# A minibinder at the strands and loops of a DUF6265 protein

An aspartate sits on a loop of the DUF6265 domain-containing protein from Caulobacterales, placing a negative charge right beside the oily ring of a phenylalanine. This protein is our target, and the binder is an 80-residue minibinder. Every structure and outcome here is computed, and none comes from a measurement.

Target sequence: MLALFLALQAAPAPAIDQAAFLAGCWRQDRPNGVVEERWLAPGGGMMLGMSRTVRDGKVRTFEFTRIQEIDGRLTFFATPSNQAPAAFPLKNAAPGELVFENPAHDFPQRVIYKSQGKDGLIGRIEGEIGGKARSVDFPYKRCSGAD

Starting binder: VSPERRESDALLTALERRLEEIRNSEDILPAWEVRRAAKRVKEKYAGAVDEKHVNAVLNAAFDAMVDRNLQKGGISAEEQ

Predicted starting complex, target first:
């Protein structure tokens, strides 16, 4: 009788839920192209993502990504189209903000997502190159994807 | 100026020329290769190389890669 009483305790919310604000379709229009990024909703402690850059009517790059809980810590994994895969463990999280960091990576050392309200998102990569701080922003707006 | 310094300066200047040659290429790989070569020059000529010149080449190669729409995974120092 006493053992059944403990089996009904609620589990803590999954750590992947910290990244749930990324779910959906994201688009940055550029003068001569577009960057699109999509994320599946959280499932099984993971979110799968992808992005594509089109410029002058041609695909220039694409990337498969995932965010996965490993030993209680979120990690961002990137598989870019023409570069070696890289992993960025979570350094810092706040509501609507994730900072992933790999200090040993060539560039970037940080991958950052920051919510800009319901329909806005800033992706950012940043780090140092030859002692100089460098960064690239991806100011996204939510798109109406066929999800 | 040491022979090592003269040699490394010549190599870095050649890499700058290479970046000019590829400025109109849509491919990210040539700029990435220049960046790798600059890092090798820094390592091989450590103690003699002009660090400001190395850093200028590294940042010029980064600018060329940004123009080709860097990805979230960015630049790896290691090959697959």
């Amino acid at each position: 009788m006493l053992a059944l009483f403990l089996a009904l305790q609620a589990a803590p919310a999954p750590a992947i839920d910290q990244a749930a604000f990324l779910a959906g379709c994201w688009r940055q229009d550029r003068p001569n192209g577009v960057v699109e990024e999509r994320w599946l909703a959280p499932g099984g402690g993971m979110m799968l993502g992808m992005s594509r850059t089109v410029r002058d009517g041609k695909v220039r790059t694409f990337e498969f990504t995932r965010i996965q809980e490993i030993d209680g810590r979120l990690t961002f994994f990137a598989t870019p189209s023409n570069q070696a895969p890289a992993a960025f463990p979570l350094k810092n999280a706040a509501p609507g903000e994730l900072v992933f960091e790999n200090p040993a990576h060539d560039f970037p050392q940080r991958v950052i997502y920051k919510s800009q309200g319901k329909d806005g998102l800033i992706g950012r990569i940043e780090g140092e190159i030859g002692g100089k701080a460098r960064s690239v922003d991806f100011p996204y707006k939510r798109c109406s994807g066929a999800d | 100026v040491s022979p090592e310094r003269r040699e490394s300066d010549a190599l870095l200047t050649a890499l700058e020329r290479r970046l000019e040659e590829i400025r109109n290429s849509e491919d990210i790989l040539p700029a990435w290769e220049v960046r790798r070569a600059a890092k090798r020059v820094k390592e091989k000529y450590a103690g003699a190389v002009d660090e400001k010149h190395v850093n200028a080449v590294l940042n010029a190669a980064f600018d060329a890669m940004v123009d080709r729409n860097l990805q979230k995974g960015g630049i790896s120092a290691e090959e697959q």

The starting design is the first running best. Each candidate adds substitutions to the running best and is compared with it.

## The binder's tail loop and the target's Gln83

Q: Binder Gly73, in the tail loop after helix 3, only grazes target Glu63. Is G73L worth it?

A: Probably not; binding is predicted to fall. The candidate cannot be placed reliably on the target. The loop may need glycine's small size or flexibility here.

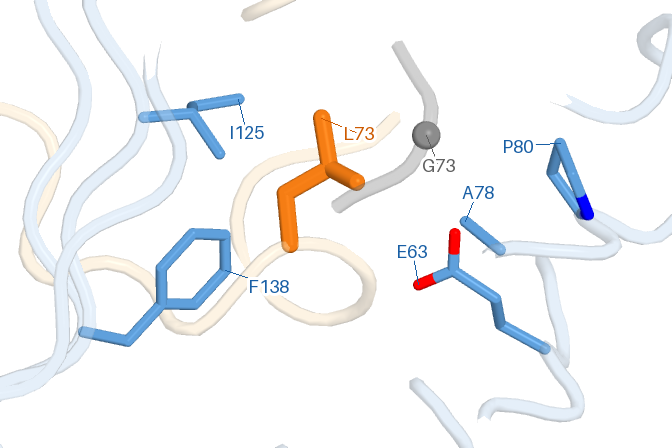
G73L laid onto the earlier pose, with the old side chain in gray, the new one in orange and target residues, including Glu63, Ile125 and Phe138, in blue. These views use one predicted model apiece and draw its polar contacts as dashes; some don't hold up in repeat predictions, and the text doesn't count them.

Q: Next door, binder Lys72 just brushes target Phe138. Any binding benefit from K72M?

A: No benefit and no harm are predicted, so lysine stays. The binder shifts and methionine finds no lasting partner. In this background, the lysine may have little contact to lose.

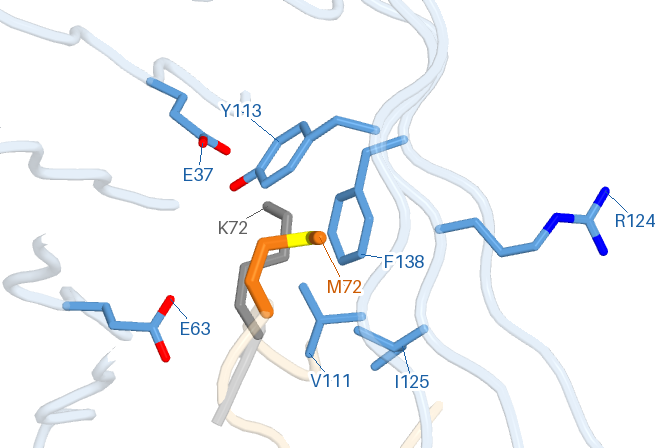
K72M with target Glu37, Glu63, Tyr113 and Phe138.

Q: On helix 2, binder Trp32 rests against target Gln83. Does W32F improve recognition of the target?

A: Yes, predicted recognition improves, and W32F is carried forward. Phenylalanine keeps the Gln83 contact, while binder Leu29, Val66 and Leu70 now meet target Asn82, Val136 and Ile125, respectively. The smaller ring may let the whole binder settle more snugly.

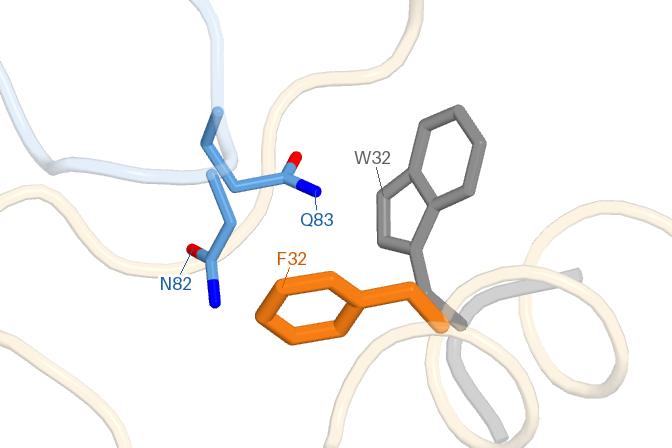
W32F beside target Asn82 and Gln83.

## Helix 3 and the loop beyond it

Q: Binder Asn59, on helix 3, hydrogen-bonds to the target's Ile129 backbone and Arg134, and lies against Ile129 and Lys132. The backbone of binder Gly73 now bonds to target Glu63 and His105. Is N59F+G73M predicted to improve on the running best?

A: No, it is a large predicted step backward, with no dependable bound arrangement. Phenylalanine cannot make asparagine's side-chain hydrogen bonds, and methionine may crowd the loop, but their effects cannot be separated.

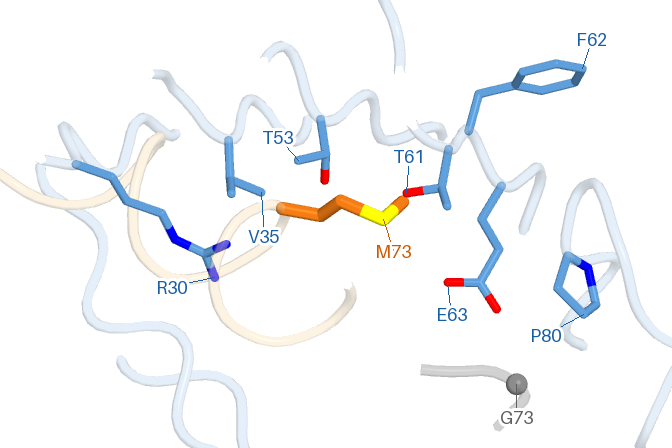
G73M laid onto the earlier pose, near target Thr61, Phe62 and Glu63.

Q: Binder Gly74 lightly touches target Gln83, Phe107 and Pro108. Is G74L worth making?

A: Probably not, as binding is expected to weaken. Where this candidate sits is uncertain. A branched side chain may be hard to fit into this stretch of loop.

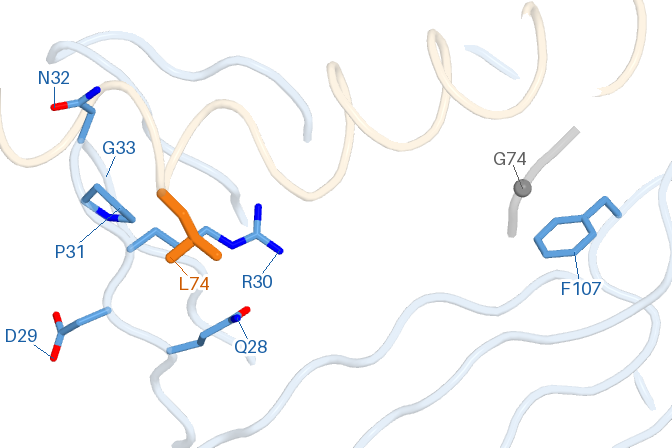
G74L laid onto the earlier pose, with target Arg30, Pro31 and Phe107.

Q: Binder Asn55, on helix 3, touches target Gly130 and bonds to its backbone. Binder Lys72 is well engaged in the running best: it forms a salt bridge with target Glu37, hydrogen-bonds to Tyr140, bonds through its backbone to Glu63, and lies along Tyr113, Ile125 and Phe138. Any benefit from N55Q+K72Y?

A: None; the pair is a predicted liability, and no trustworthy placement emerges. Tyrosine lacks the charge that suits Glu37, and the longer glutamine may overshoot Gly130. Either could be responsible.

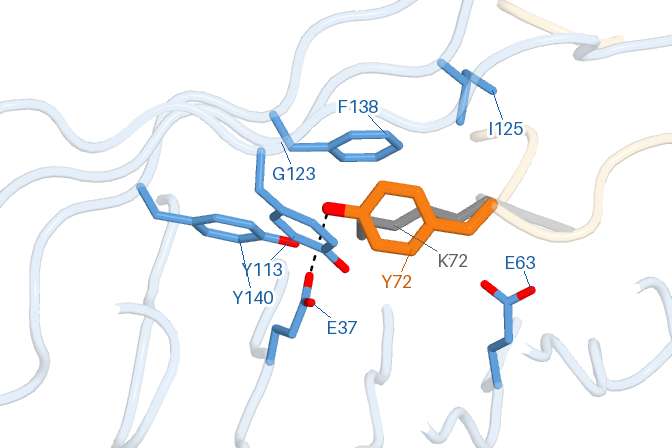
K72Y among target Glu37, Tyr113, Phe138 and Tyr140.

Q: Binder Asn59 still bonds to the target's Ile129 backbone and Arg134. Does N59E confer better recognition?

A: No, predicted recognition worsens sharply, and the binder has no convincing position. A likely reason is that asparagine can donate a hydrogen bond to a backbone carbonyl, whereas charged glutamate can only accept one.

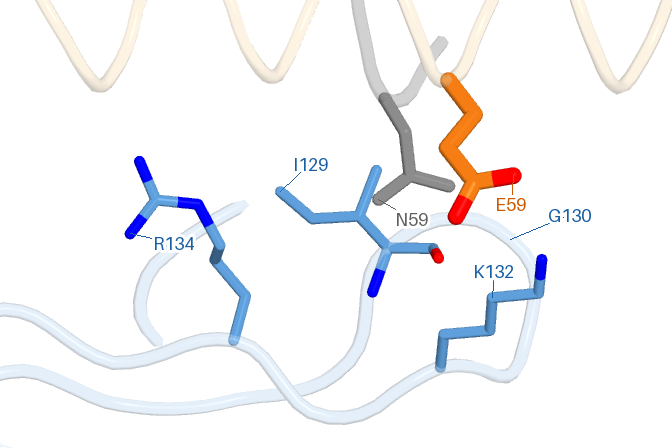
N59E with target Ile129, Gly130, Lys132 and Arg134.

Q: The backbone of binder Asp67, on helix 3, bonds to target Arg55. In the tail, binder Ile75 nestles against target Asp106 and Phe107, pairing backbone to backbone with the latter. Would D67Q+I75Y be an improvement?

A: No, it is modelled as a step backward. Gln67 hardly reaches Arg55, and Tyr75 moves to target Arg30, Val136 and Phe138. Binder Leu29, Val66 and Leu70 lose their respective contacts with target Asn82, Val136 and Phe107. The relocated tail may disturb the wider fit, though neither substitution is tested alone.

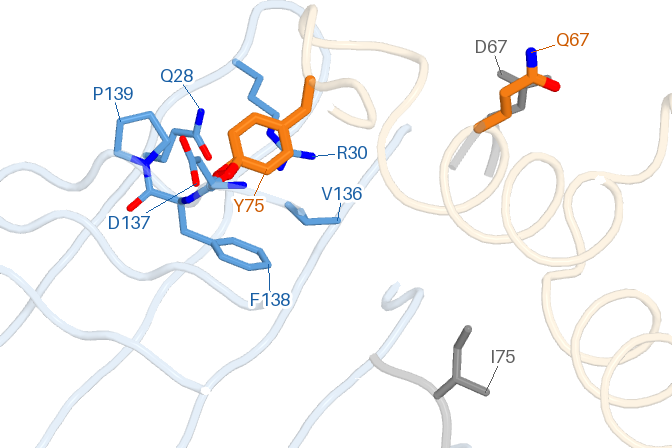
D67Q+I75Y with the old binder laid onto the new pose, near target Arg30, Val136 and Phe138.

## Helix 2 against the target's Asp106 and Gln83

Q: Binder Arg35 forms a salt bridge with the target's loop aspartate, Asp106. Is R35Y worth it?

A: Probably, yes. A large gain in binding is predicted, and R35Y joins W32F in the running best. Tyr35 hydrogen-bonds to Asp106 and presses against both it and target Ile129, while binder Arg36 gains a bond to target Gln83. Binder Leu70, Gln71 and Ile75 give up contacts with target Ile125, Ser81 and Asp106, respectively. Tyrosine plausibly suits this mixed surface by offering a hydroxyl to the acid and a ring to the isoleucine.

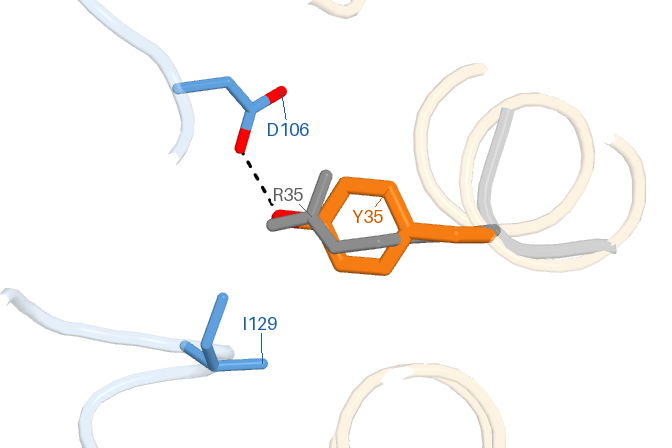
R35Y beside target Asp106 and Ile129.

Q: Binder Arg36 now hydrogen-bonds to target Gln83. Any binding benefit from R36I?

A: None; it is predicted to be a serious liability. Isoleucine makes no sustained target contact, and binder Tyr35 loses its hydrogen bond to target Asp106. Arginine's long polar reach may help hold its neighbour in position.

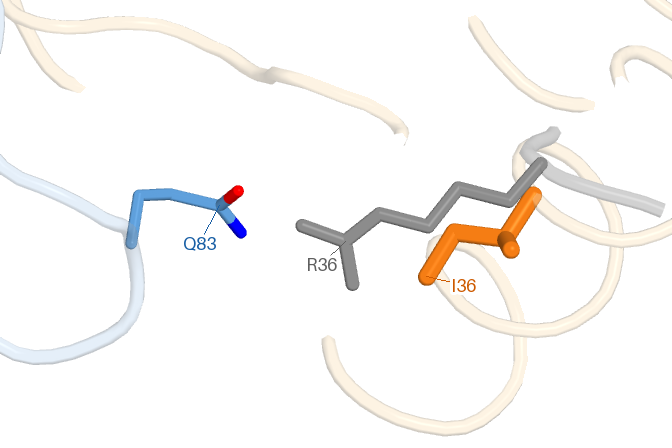
R36I near target Gln83.

Q: Binder Phe32 leans on target Asn82 and Gln83. Does F32N improve recognition?

A: No, computed recognition worsens. Asn32 hydrogen-bonds to Gln83, and binder Leu70 and Ile75 gain contacts with target Ile125 and Phe107, but the bond from binder Tyr35 to target Asp106 disappears. Even against polar neighbours, a phenyl ring seems to seat this helix better than a small amide.

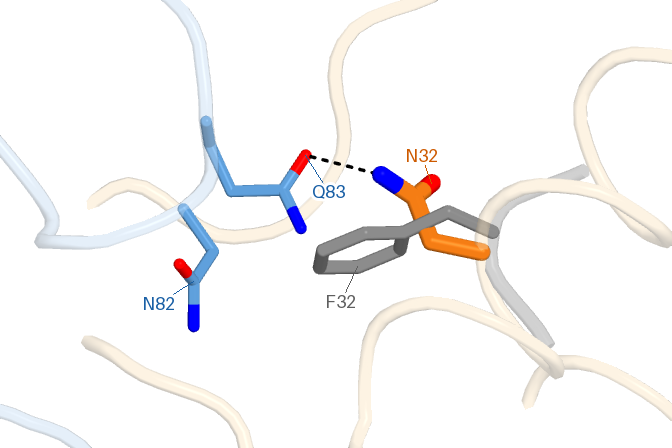
F32N beside target Asn82 and Gln83.

## The binder's Asn59 and tail loop

Q: Binder Asn59 retains its bonds to target Ile129 and Arg134, while binder Ile75 touches target Gln83 and pairs with the Phe107 backbone. Is N59Q+I75P expected to beat the running best?

A: No, the prediction is a long step backward. Gln59 bonds to the target's Gly130 backbone and touches Lys132, while Pro75 has no stable contact. The binder shifts, making new contacts at target Arg60 and Gly130 but losing others at Arg60, Asn82 and Gln83. Glutamine's extra length and proline's missing backbone NH are both plausible causes.

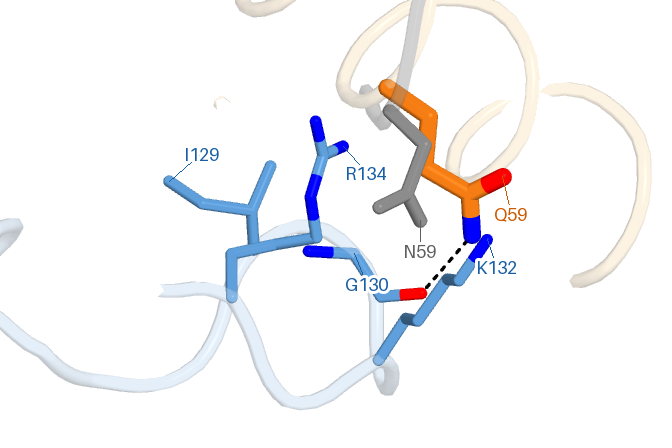
N59Q with target Ile129, Gly130, Lys132 and Arg134.

Q: With Tyr35 now in the binder, and its Asn59 still lying among target Ile129, Lys132 and Arg134, is N59E worth it in this background?

A: Probably not; binding is predicted to drop. This time glutamate touches Lys132 and forms a salt bridge with it. That charge pair apparently does not repay the lost hydrogen bonds to Ile129 and Arg134.

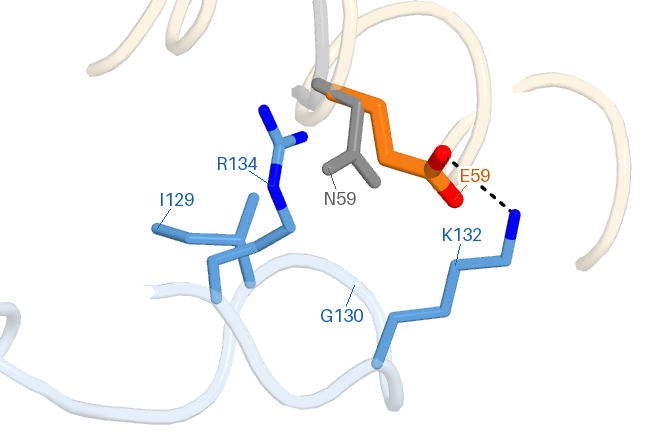
N59E near target Ile129, Lys132 and Arg134.

Q: Binder Gly74 still only skims target Gln83, Phe107 and Pro108. Any benefit from G74W?

A: None, as it is expected to cost binding. Tryptophan reaches target Thr61 and Gln83, and binder Leu70 and Gln71 gain contacts with target Ile125 and Thr53. However, binder Leu29, Arg36 and Gly73 lose their links to target Asn82, Gln83 and His105. Making room for the ring probably displaces more useful interactions.

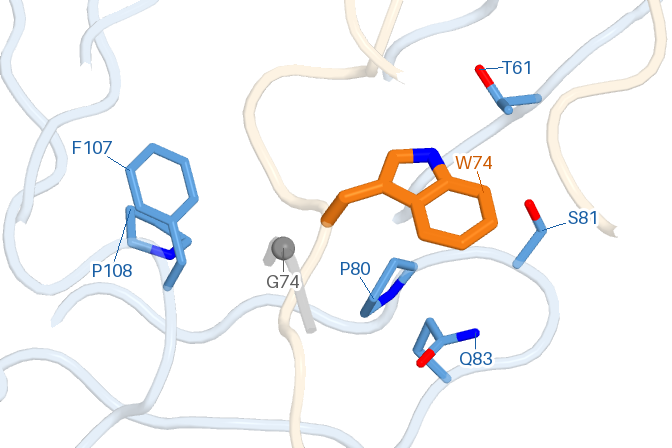
G74W among target Thr61, Gln83, Phe107 and Pro108.

Q: Binder Lys72 runs along target Tyr113, Ile125 and Phe138, bonding to Glu63 and Tyr140 and pairing with Glu37. Does K72E confer improved recognition?

A: No, modelled recognition is far worse. Glu72 holds no lasting contact, and the binder shifts. Contacts appear at target Arg55, Arg60 and Asp106, while others vanish at Arg60, Gln83 and Val136. Repulsion from the target's glutamates is a likely cause. The harmless methionine swap differs in being uncharged and in replacing a lysine that is scarcely engaged.

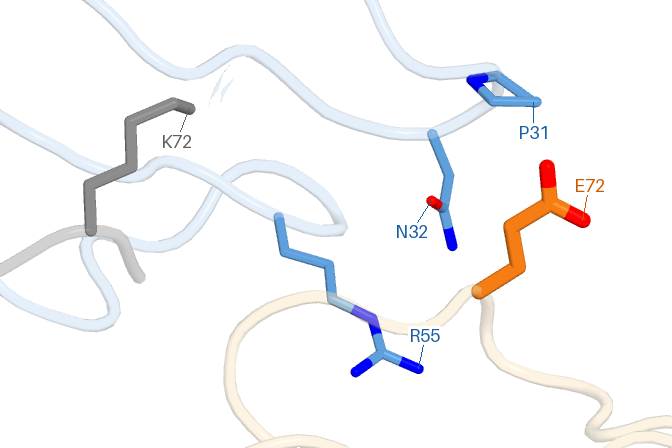
K72E with the old binder laid onto the new pose, near target Pro31, Asn32 and Arg55.

## The target's Arg55 and Arg60 strands

Q: Binder Glu26, in the loop before helix 2, forms a salt bridge with target Arg55 and touches Arg60, but lies near the like-charged Asp56. Binder Asn69, in the tail loop, bonds to target Arg30 and rests on Thr53. Is E26R+N69G predicted to improve on the running best?

A: Yes, an improvement is predicted, and both substitutions are kept. Arg26 still touches Arg60, though it now sits near the like-charged Arg55, and the Gly69 backbone bonds to target Thr61. Binder Ile28 also meets Thr61, binder Asp67 gains a salt bridge with Arg55, and binder Gln71 regains its bond to target Ser81. Glycine may let the loop settle closer. Position 26 trades one repulsion for another, so its contacts do not explain the gain, and neither substitution can take sole credit.

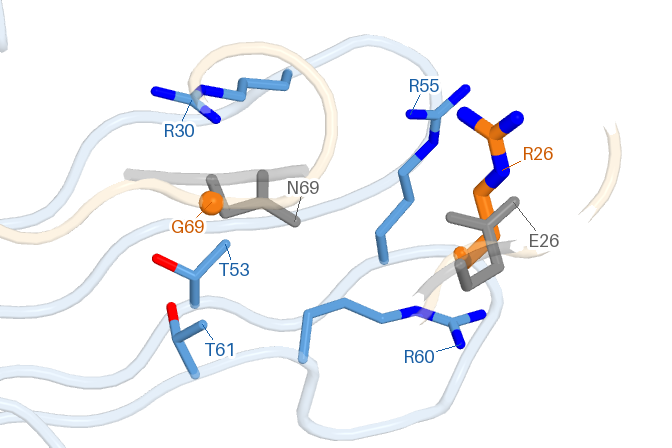
E26R+N69G with target Arg30, Thr53, Arg55, Arg60 and Thr61.

## The whole interface

The best design overall carries E26R+W32F+R35Y+N69G. It is predicted to bind far better than the start, and its interface is modelled with confidence.

Final binder: VSPERRESDALLTALERRLEEIRNSRDILPAFEVYRAAKRVKEKYAGAVDEKHVNAVLNAAFDAMVDRGLQKGGISAEEQ

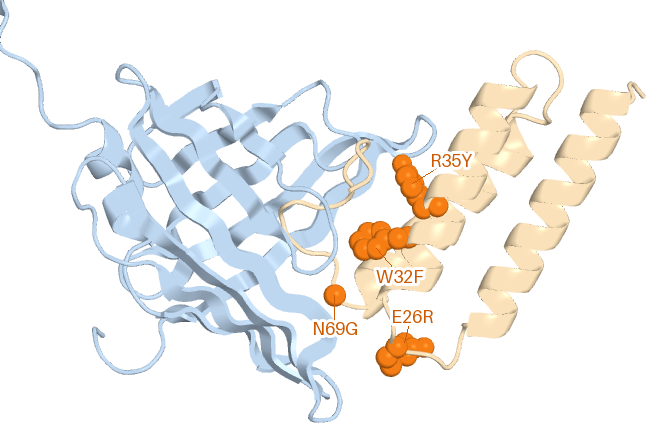
The final complex, with the target in pale blue, the binder in pale orange and the side chains that differ from the start as orange spheres.

On the binder's helix 2, the predictions favor phenylalanine at 32 against target Gln83, ahead of tryptophan or asparagine. They favor tyrosine at 35 to span target Asp106 and Ile129, and arginine at 36 to reach Gln83. On helix 3, position 59 wants asparagine's short amide, which bonds to both the target's Ile129 backbone and Arg134. Binder Lys39 and Asp63 add salt bridges and Phe62 adds packing, although no candidate varies them.

In the binder's tail, the predictions favor lysine at 72, with its charge at target Glu37 and its carbon chain along the nearby hydrophobic residues. They also favor glycines at 73 and 74. Isoleucine at 75, arginine at 26 and glycine at 69 are supported only by paired substitutions. The changes to avoid are bulk at 73 or 74, an acid at 59 or 72, and a short hydrophobic side chain such as isoleucine at 36.